The site on this nicotinate-nucleotide adenylyltransferase from Alkaliphilus poses a problem of mixed chemistry. Its largely helical surface sets isoleucines, a leucine and tyrosines among carboxylates, a lysine and a histidine, so a binder has to cover nonpolar patches while finding partners for the polar groups beside them. Our binder is a helical minibinder of 92 residues.

Target sequence: MKILKKGEVSQIKRIGILGGTFDPIHNGHLFIAEMALEDLQLDEVVFIPNRRSPHKLGVQVTEAYHRLIMTEIATIDNGKFTVTPMEIQREGPSYTIDTIHQLHKEFPENASFYFITGSDVLMDIQLWRGYRELFQLIKFAVVTRGGFNNTELEDKILYLKNQYGAEILKIKIPNLEISSTDIRKRTNEGKSIKYLVPEGIGAYIRKHGLYLSQEE

Starting binder: GESDEELLALFRIYRPLRRNRKVIRLLADDYREVDREIERSEKNGDGDSDDDIRRDERYRDALKKALEKIFKRSGVPKKKFNKMMDKMEKRR

Structure prediction before any mutation:
């Protein structure tokens, strides 16, 4: 089926979306984004730091502007990585459906969005506000761990495809066991985080005294 | 200083830039501080190794790149960004 007028050249822009608290962003996040760029042939990955997760109310989170700054610093060296403050700039709880509506308004109409996420998120996706609409607006790119077969995930994918017409792709990425929680703990204990984060992130954390306990 | 007044003028003109003023001011403060520390270390070798100076230079460069990205996506012309950075890099 022809979708272009004669003489018109148009290419669908393929945009990855990587949301997260990023407290802090680390090399595991960057690795996932890089692998998704390659595997899905994305033109860009947009990093979207959360303001506060509505699914984890009451959890202490490093102030949003520090997380935004660190994400900006961590992504400066890849021209296909961009950062948007849109969730942090919204007042109150920030829901993914609102973010996706805003992205659709800010990107060309021919943009296709790939929401990069883990299997745990997909298992709980029906708890998300507007999840039925999300299935119509974005594709899901689910990161799976190497050497791992998960029939529960496969059954969930099939269910969501059949019930909601969801477009779900799996991307297999080597497992890097780097976590923000571990980084925060190591920082509090005076242990090195070199090579877990880009160098500028370590410098920022140190400069601003982030992740240090006030326990006396 | 002179860079603070330049930032305020830019915030009045570029609304997307103003929405990021907290982030921009923090990045600018860090930039100015590390730049002064590099200058101090180069003049008198105040306790820092050559590796520490090079690390600080890389951090300063990262801060500048981060500022530039924010200004660019906020619609600020490169010339105005460069003018603001020149004021931040003012010696002394």
């Amino acid at each position: 089926m022809k979708i272009l007028k004669k003489g018109e050249v148009s290419q669908i822009k393929r945009i990855g979306i990587l949301g997260g608290t990023f407290d802090p962003i680390h090399n595991g996040h960057l690795f996932i984004a890089e692998m998704a760029l390659e595997d899905l042939q994305l033109d860009e990955v947009v990093f979207i730091p959360n303001r506060r997760s509505p699914h984890k109310l009451g959890v202490q989170v490093t102030e949003a502007y520090h997380r935004l700054i660190m994400t900006e610093i961590a992504t400066i060296d890849n021209g296909k990585f961009t950062v948007t403050p849109m969730e942090i700039q919204r007042e109150g709880p920030s829901y993914t459906i609102d973010t996706i509506h805003q992205l659709h308004k800010e990107f060309p109409e021919n943009a296709s969005f790939y929401f990069i996420t883990g299997s745990d998120v997909l298992m709980d996706i029906q708890l998300w506000r507007g999840y039925r609409e999300l299935f119509q607006l974005i594709k899901f790119a689910v990161v799976t761990r190497g050497g791992f077969n998960n029939t529960e995930l496969e059954d969930k994918i099939l269910y969501l495809k059949n019930q909601y017409g969801a477009e779900i792709l799996k991307i297999k990425i080597p497992n890097l066991e780097i976590s923000s929680t571990d980084i925060r703990k190591r920082t509090n204990e005076g242990k090195s985080i070199k090579y877990l984060v880009p160098e500028g992130i370590g410098a920022y954390i140190r400069k601003h005294g982030l992740y240090l306990s006030q326990e006396e | 200083g002179e860079s603070d007044e330049e930032l305020l003028a830019l915030f009045r003109i570029y609304r997307p830039l103003r929405r990021n003023r907290k982030v921009i001011r923090l990045l600018a403060d860090d930039y100015r501080e590390v730049d002064r520390e590099i200058e101090r270390s180069e003049k008198n070798g105040d306790g820092d190794s050559d590796d520490d100076i090079r690390r600080d230079e890389r951090y300063r460069d990262a801060l500048k790149k981060a500022l530039e990205k924010i200004f660019k996506r906020s619609g600020v012309p490169k010339k105005k960004f460069n003018k603001m950075m020149d004021k931040m890099e003012k010696r002394r």

The structures are predictions, and every change in binding is computed from them, not measured. Each mutant is compared with the working design, the best binder up to that point, and all swaps are in the binder.

## Mutant 1: positions 33, 66 and 73

The swaps are E to R at position 33, A to P at position 66 and R to S at position 73. Binder E33 forms a salt bridge with target K207 and binder R73 with target E72, while A66 only grazes target E72, I73 and I76. These swaps are predicted to leave the binder holding the target far less tightly.

The new R33 puts a positive charge beside target K207, S73 has no lasting contact, and P66 rests against target E72. Lost salt bridges, charge repulsion and a proline within the binder's third helix could each contribute.

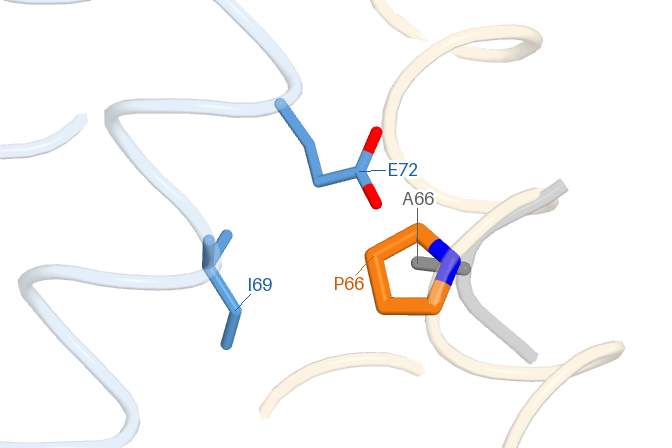
A to P at position 66 near target I69 and E72, with the old binder laid onto the new pose; the old side chain is gray, the new one orange and the target residues blue. Only one of the repeated predictions is pictured each time, with dashes for its possible hydrogen bonds; the description keeps to bonds found in a majority of the models.

## Mutant 2: position 65

Here the only swap is K to R at position 65, in the third helix, where the lysine lies against target I76 and pairs with target D77. This variant is predicted to bind more avidly than the starting binder, and it becomes the working design.

Arginine keeps those contacts and adds a hydrogen bond to the backbone of target I76, while binder A66 settles against target E72. The broad guanidinium group presumably helps by serving a carboxylate and a backbone carbonyl at once.

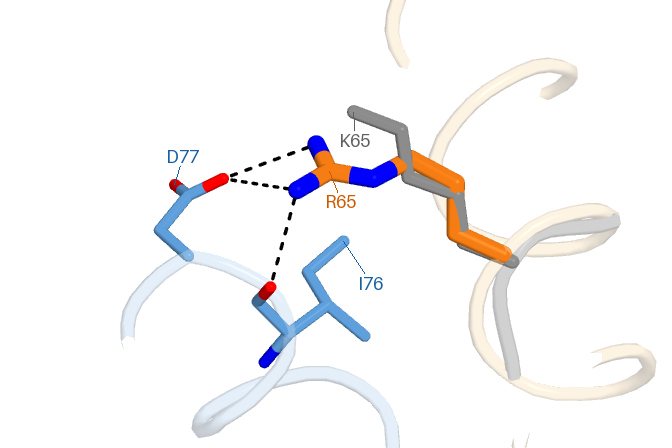
K to R at position 65, with target I76 and D77.

## Mutant 3: positions 20, 23 and 33

The second helix takes N to Y at position 20, V to Y at position 23 and E to Y at position 33. The asparagine brushes target L68, P85 and Q89, the valine sits on target Y65 and I69, and the glutamate pairs with target K207. The predicted effect on binding is a large reduction.

No reliable placement emerges, so there are no new contacts to read. A bulky ring may not fit the valine's space, and tyrosine cannot replace the glutamate's charge, but neither explanation is tested separately.

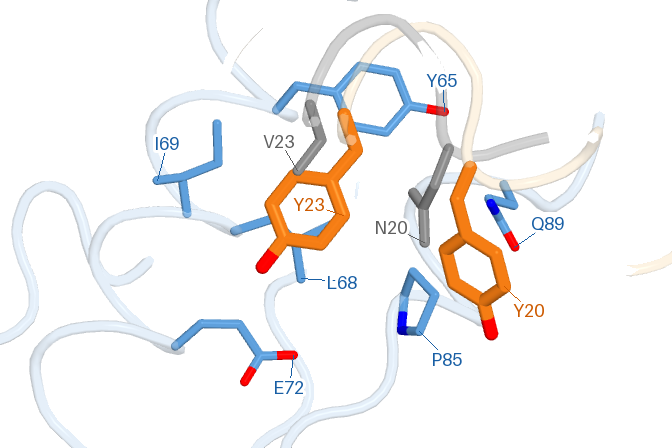
V to Y at position 23 and N to Y at position 20, with target Y65, L68, I69, E72, P85 and Q89.

## Mutant 4: positions 26, 55 and 69

This mutant combines L to Q at position 26, R to K at position 55 and K to R at position 69. In the working design, the leucine covers target Y65 and I69, the arginine pairs with target E199, and the lysine hydrogen-bonds to target T75 while leaning on I76. After these swaps the predicted affinity is higher, and all three are carried forward alongside R65.

Binder R69 keeps the lysine's contacts and adds a salt bridge to target E72 and hydrogen bonds to the backbone of target E72 and F81. Binder Q26 still covers target Y65 and I69 and also reaches H208. Meanwhile binder K55 scarcely meets target E199, and binder A66 eases off target E72. The network around R69 is the most tempting explanation, although the gain belongs to the three swaps together.

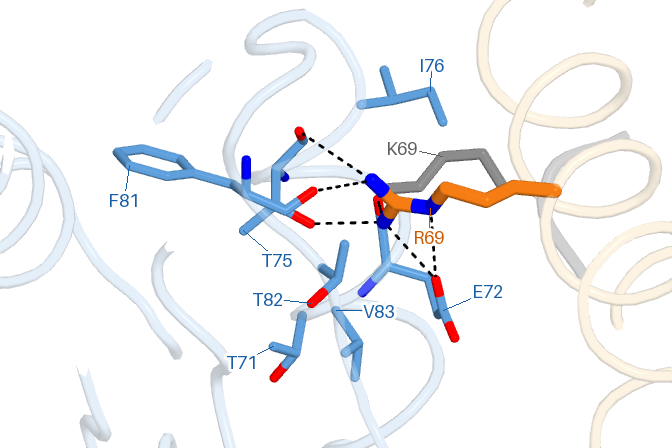
K to R at position 69, with target T71, E72, T75, I76, F81, T82 and V83.

## Mutant 5: positions 19, 54 and 62

Next come R to D at position 19, R to Q at position 54 and A to S at position 62. Binder R19 lies against target Q89 and makes a backbone hydrogen bond to it, R54 has no stable partner, and A62 just reaches target I73. In the computed comparison, this binder performs like the working design, which stays unchanged.

D19 loses the packing but keeps the backbone hydrogen bond, and Q54 and S62 are as uninvolved as their predecessors. These side chains appear to contribute little.

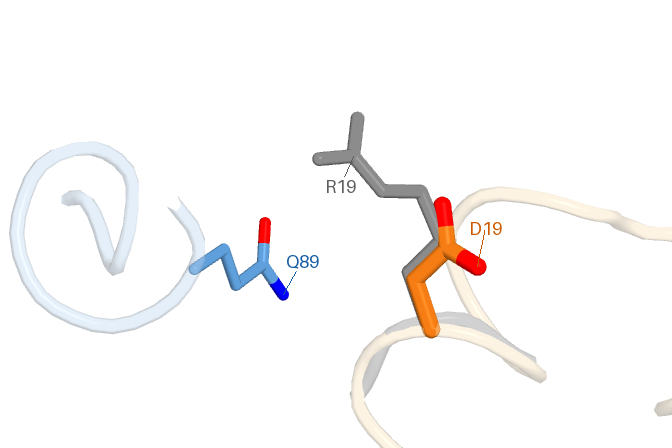
R to D at position 19, with target Q89.

## Mutant 6: position 59

The swap is Y to F at position 59, where the binder's tyrosine lies across target G200, A203, Y204 and K207. Removing its hydroxyl is expected to leave the binder attached much less tightly.

The binder adopts a different pose, in which F59 touches only target K207. The hydroxyl may help orient the ring or suit a partly exposed edge, but no hydrogen bond to the target is evident, so the contacts do not explain why it matters so much.

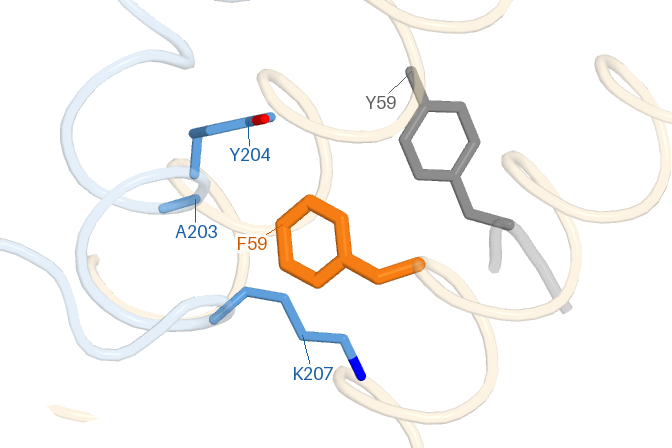
Y to F at position 59 near target A203, Y204 and K207, with the old binder laid onto the new pose.

## Mutant 7: position 19

Now R to D at position 19 appears alone, removing the arginine that rests on target Q89. The variant is predicted to bind about as well as the working design, and it is not kept.

The backbone hydrogen bond to target Q89 again survives. A main-chain interaction needs no particular side chain, which may be why even a charge reversal is tolerated.

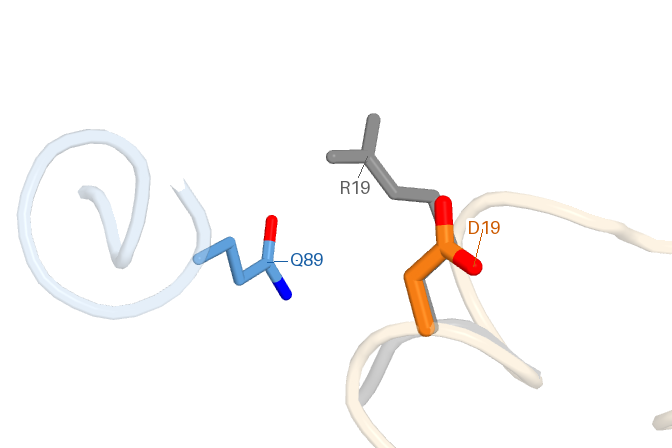
R to D at position 19, beside target Q89.

## Mutant 8: positions 20, 65 and 66

The swaps are N to P at position 20, R to F at position 65 and A to G at position 66. Binder R65 engages target I76 and D77, whereas N20 only skims target L68, P85 and Q89, and A66 skims target E72 and I76. Against the working design, the computed effect on binding is a steep reduction.

The binder cannot be placed with confidence. Phenylalanine offers none of the arginine's polar interactions, and proline and glycine both tend to destabilize helices, so the damage could involve the interface, the fold or both.

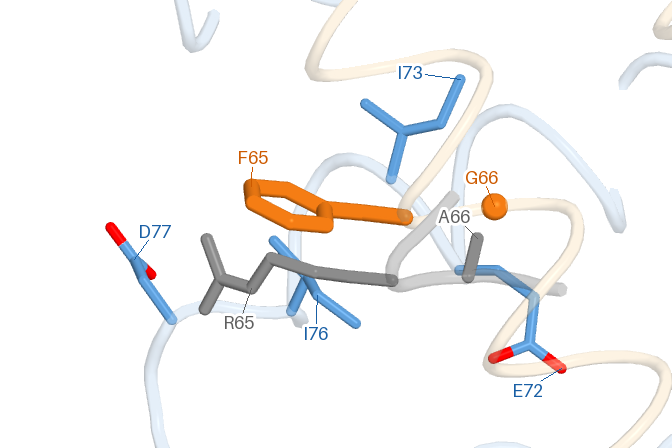
R to F at position 65 and A to G at position 66, with target E72, I73, I76 and D77.

## Mutant 9: position 65

The single swap R to L at position 65 replaces the side chain that lies on target I76, hydrogen-bonds to its backbone and pairs with target D77. After this swap the modelled affinity is far lower.

No dependable bound arrangement appears. Leucine could in principle pack against an isoleucine, but it has nothing to offer an aspartate. Since lysine serves here and arginine serves better, the position seems to need a long, positively charged hydrogen-bond donor.

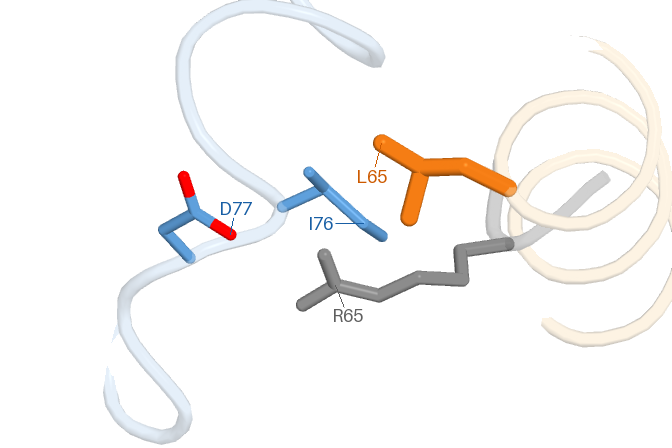
R to L at position 65 near target I76 and D77, with the variant laid onto the earlier design's pose.

## Mutant 10: positions 8, 19 and 20

This mutant carries L to N at position 8, R to D at position 19 and N to W at position 20. Binder L8, in the first helix, makes no persistent target contact, R19 rests on target Q89, and N20 lightly meets target L68, P85 and Q89. The binder is predicted to perform like the working design, so the swaps are left behind.

W20 spreads over target L68, E72, V83, T84 and P85. D19 retains its backbone hydrogen bond and N8 stays uninvolved, while binder Y59 loses its packing against target G200. Gains and losses may cancel, or each may simply be small.

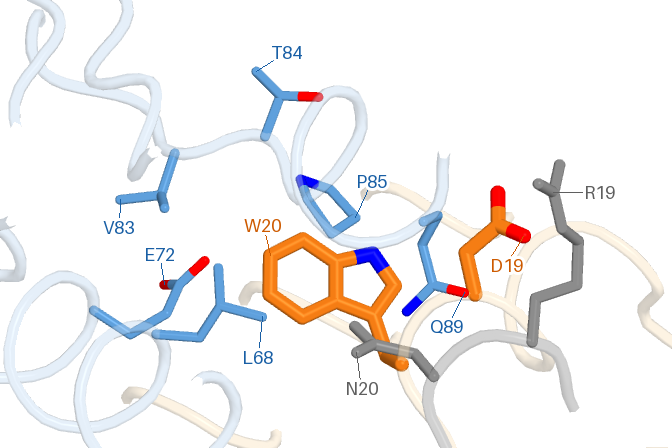
N to W at position 20 and R to D at position 19, with target L68, E72, V83, T84, P85 and Q89.

## Mutant 11: position 20

On its own, N to W at position 20 replaces the asparagine at the fringe of target L68, P85 and Q89. As modelled, this leaves the binder holding the target about as tightly, and the working design stands.

The indole lies on target E72, V83, T84 and P85, and binder R19 gains packing against target P85 and a hydrogen bond to Q89. The added contacts do not explain the unchanged outcome. Perhaps stripping water from this partly polar patch costs as much as the packing returns.

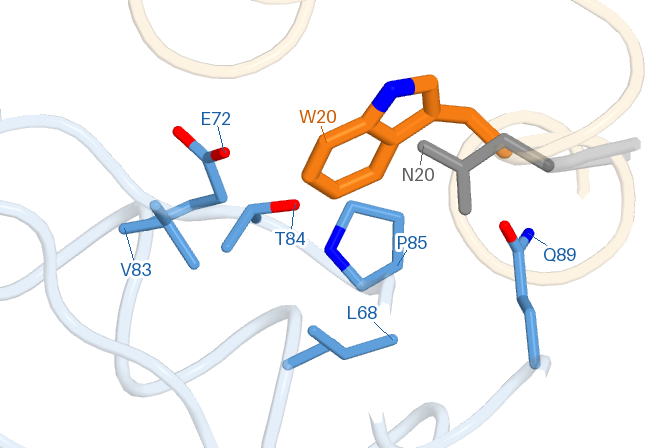
N to W at position 20, with target L68, E72, V83, T84, P85 and Q89.

## Mutant 12: position 62

The swap A to S at position 62 adds a hydroxyl to a side chain in glancing contact with target I73. The variant is expected to bind about as well as the working design and is not adopted.

Serine makes the same marginal contact, as it does in mutant 5. Either small residue apparently fits.

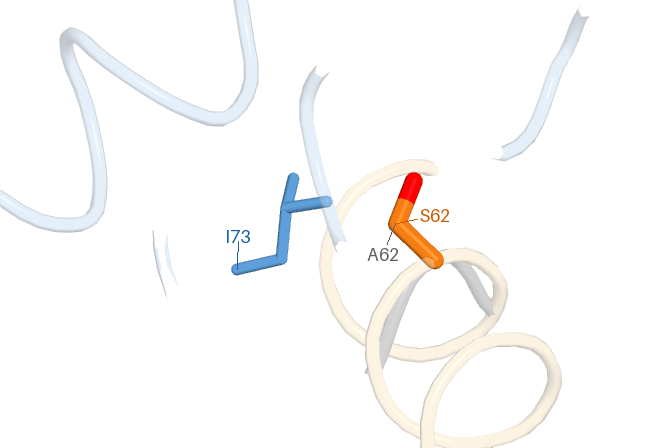
A to S at position 62, with target I73.

## Mutant 13: positions 58, 59 and 63

The third helix takes R to E at position 58, Y to A at position 59 and L to Y at position 63. The arginine pairs with target E199, the tyrosine spans target G200, A203, Y204 and K207, and the leucine grazes target I73. The predicted effect is a large loss of binding.

How this binder would sit is uncertain. E58 would face a like charge, alanine would uncover the surface beneath the ring, and Y63 might crowd its neighbors. Mutant 6 makes position 59 a strong suspect, without clearing the other swaps.

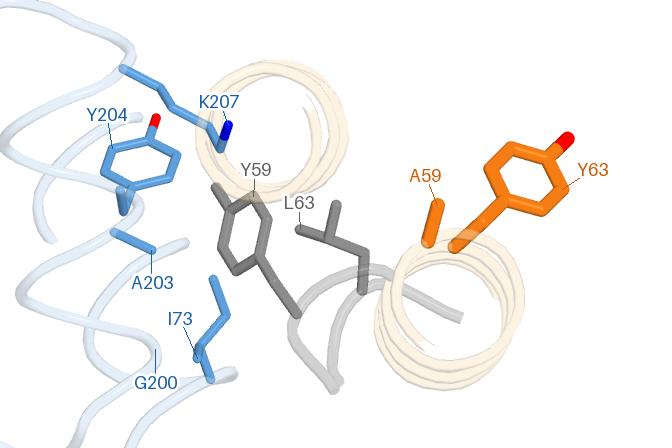
Y to A at position 59 and L to Y at position 63 near target I73, G200, A203, Y204 and K207, with the variant laid onto the earlier design's pose.

## Mutant 14: positions 27, 37 and 58

Here we have L to F at position 27, E to L at position 37 and R to Q at position 58. Binder L27 presses on target I69, while E37 and R58 form salt bridges with target K207 and E199, respectively. After these swaps the expected affinity is much lower.

There is no trustworthy complex to inspect. Neither leucine nor glutamine can sustain a salt bridge, and phenylalanine may be too bulky against target I69. Any of these could account for the loss.

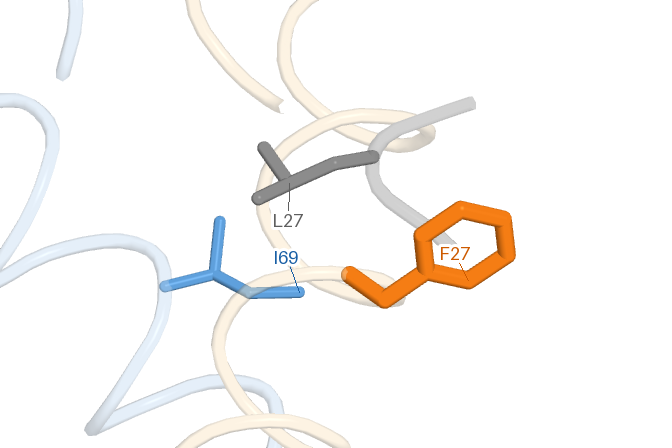
L to F at position 27 near target I69, with the variant laid onto the earlier design's pose.

## Mutant 15: position 23

The swap V to A at position 23 trims a side chain that nestles against target Y65, L68 and I69. As modelled, the binder performs like the working design, which keeps its valine.

Alanine reaches only target I69, so the valine's wider contacts seem dispensable. That is compatible with tyrosine being too large in mutant 3, though it does not establish it.

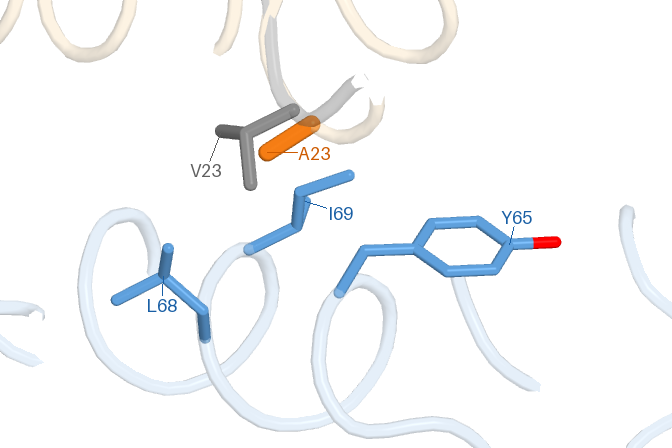
V to A at position 23, with target Y65, L68 and I69.

## What this target wants

The best design overall is mutant 4, predicted to bind far better than the start. It carries L to Q at position 26, R to K at position 55, and K to R at positions 65 and 69.

Final binder: GESDEELLALFRIYRPLRRNRKVIRQLADDYREVDREIERSEKNGDGDSDDDIRKDERYRDALKRALERIFKRSGVPKKKFNKMMDKMEKRR

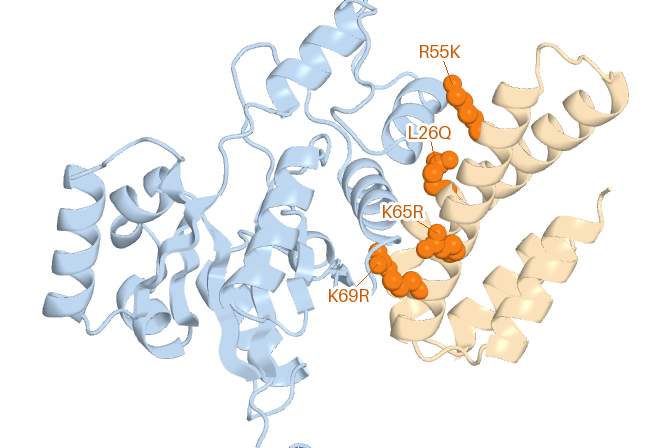
The whole final complex, with the target pale blue, the binder pale orange and the side chains that differ from the start as orange spheres.

The predictions favor arginines along the binder's third helix that meet both the target's carboxylates and its backbone. R65, against target I76 and D77, has direct support from single swaps. R69, reaching target E72, T75, I76 and F81, and R73, reaching target E72 and V83, fit the same pattern but are tested only in combinations. The other clear preference is tyrosine at binder position 59, across target G200, A203, Y204 and K207, where even phenylalanine falls well short.

On the second helix, the favored design covers target Y65 and I69 with modest side chains: valine or alanine at position 23, glutamine at 26 and leucine at 27. Complementary polar groups complete the interface, with binder D30 at target H208, binder E37 and D56 at target K207, and binder R58 at target E199. Binder positions 19, 20 and 62 accept aspartate, tryptophan and serine, respectively, without predicted gain.

The predictions argue most directly against a hydrophobic residue at position 65 and against replacing Y59. From the combined swaps, they also caution against breaking the salt bridges, putting proline or glycine in the contact helices, and placing large aromatic rings over target I69.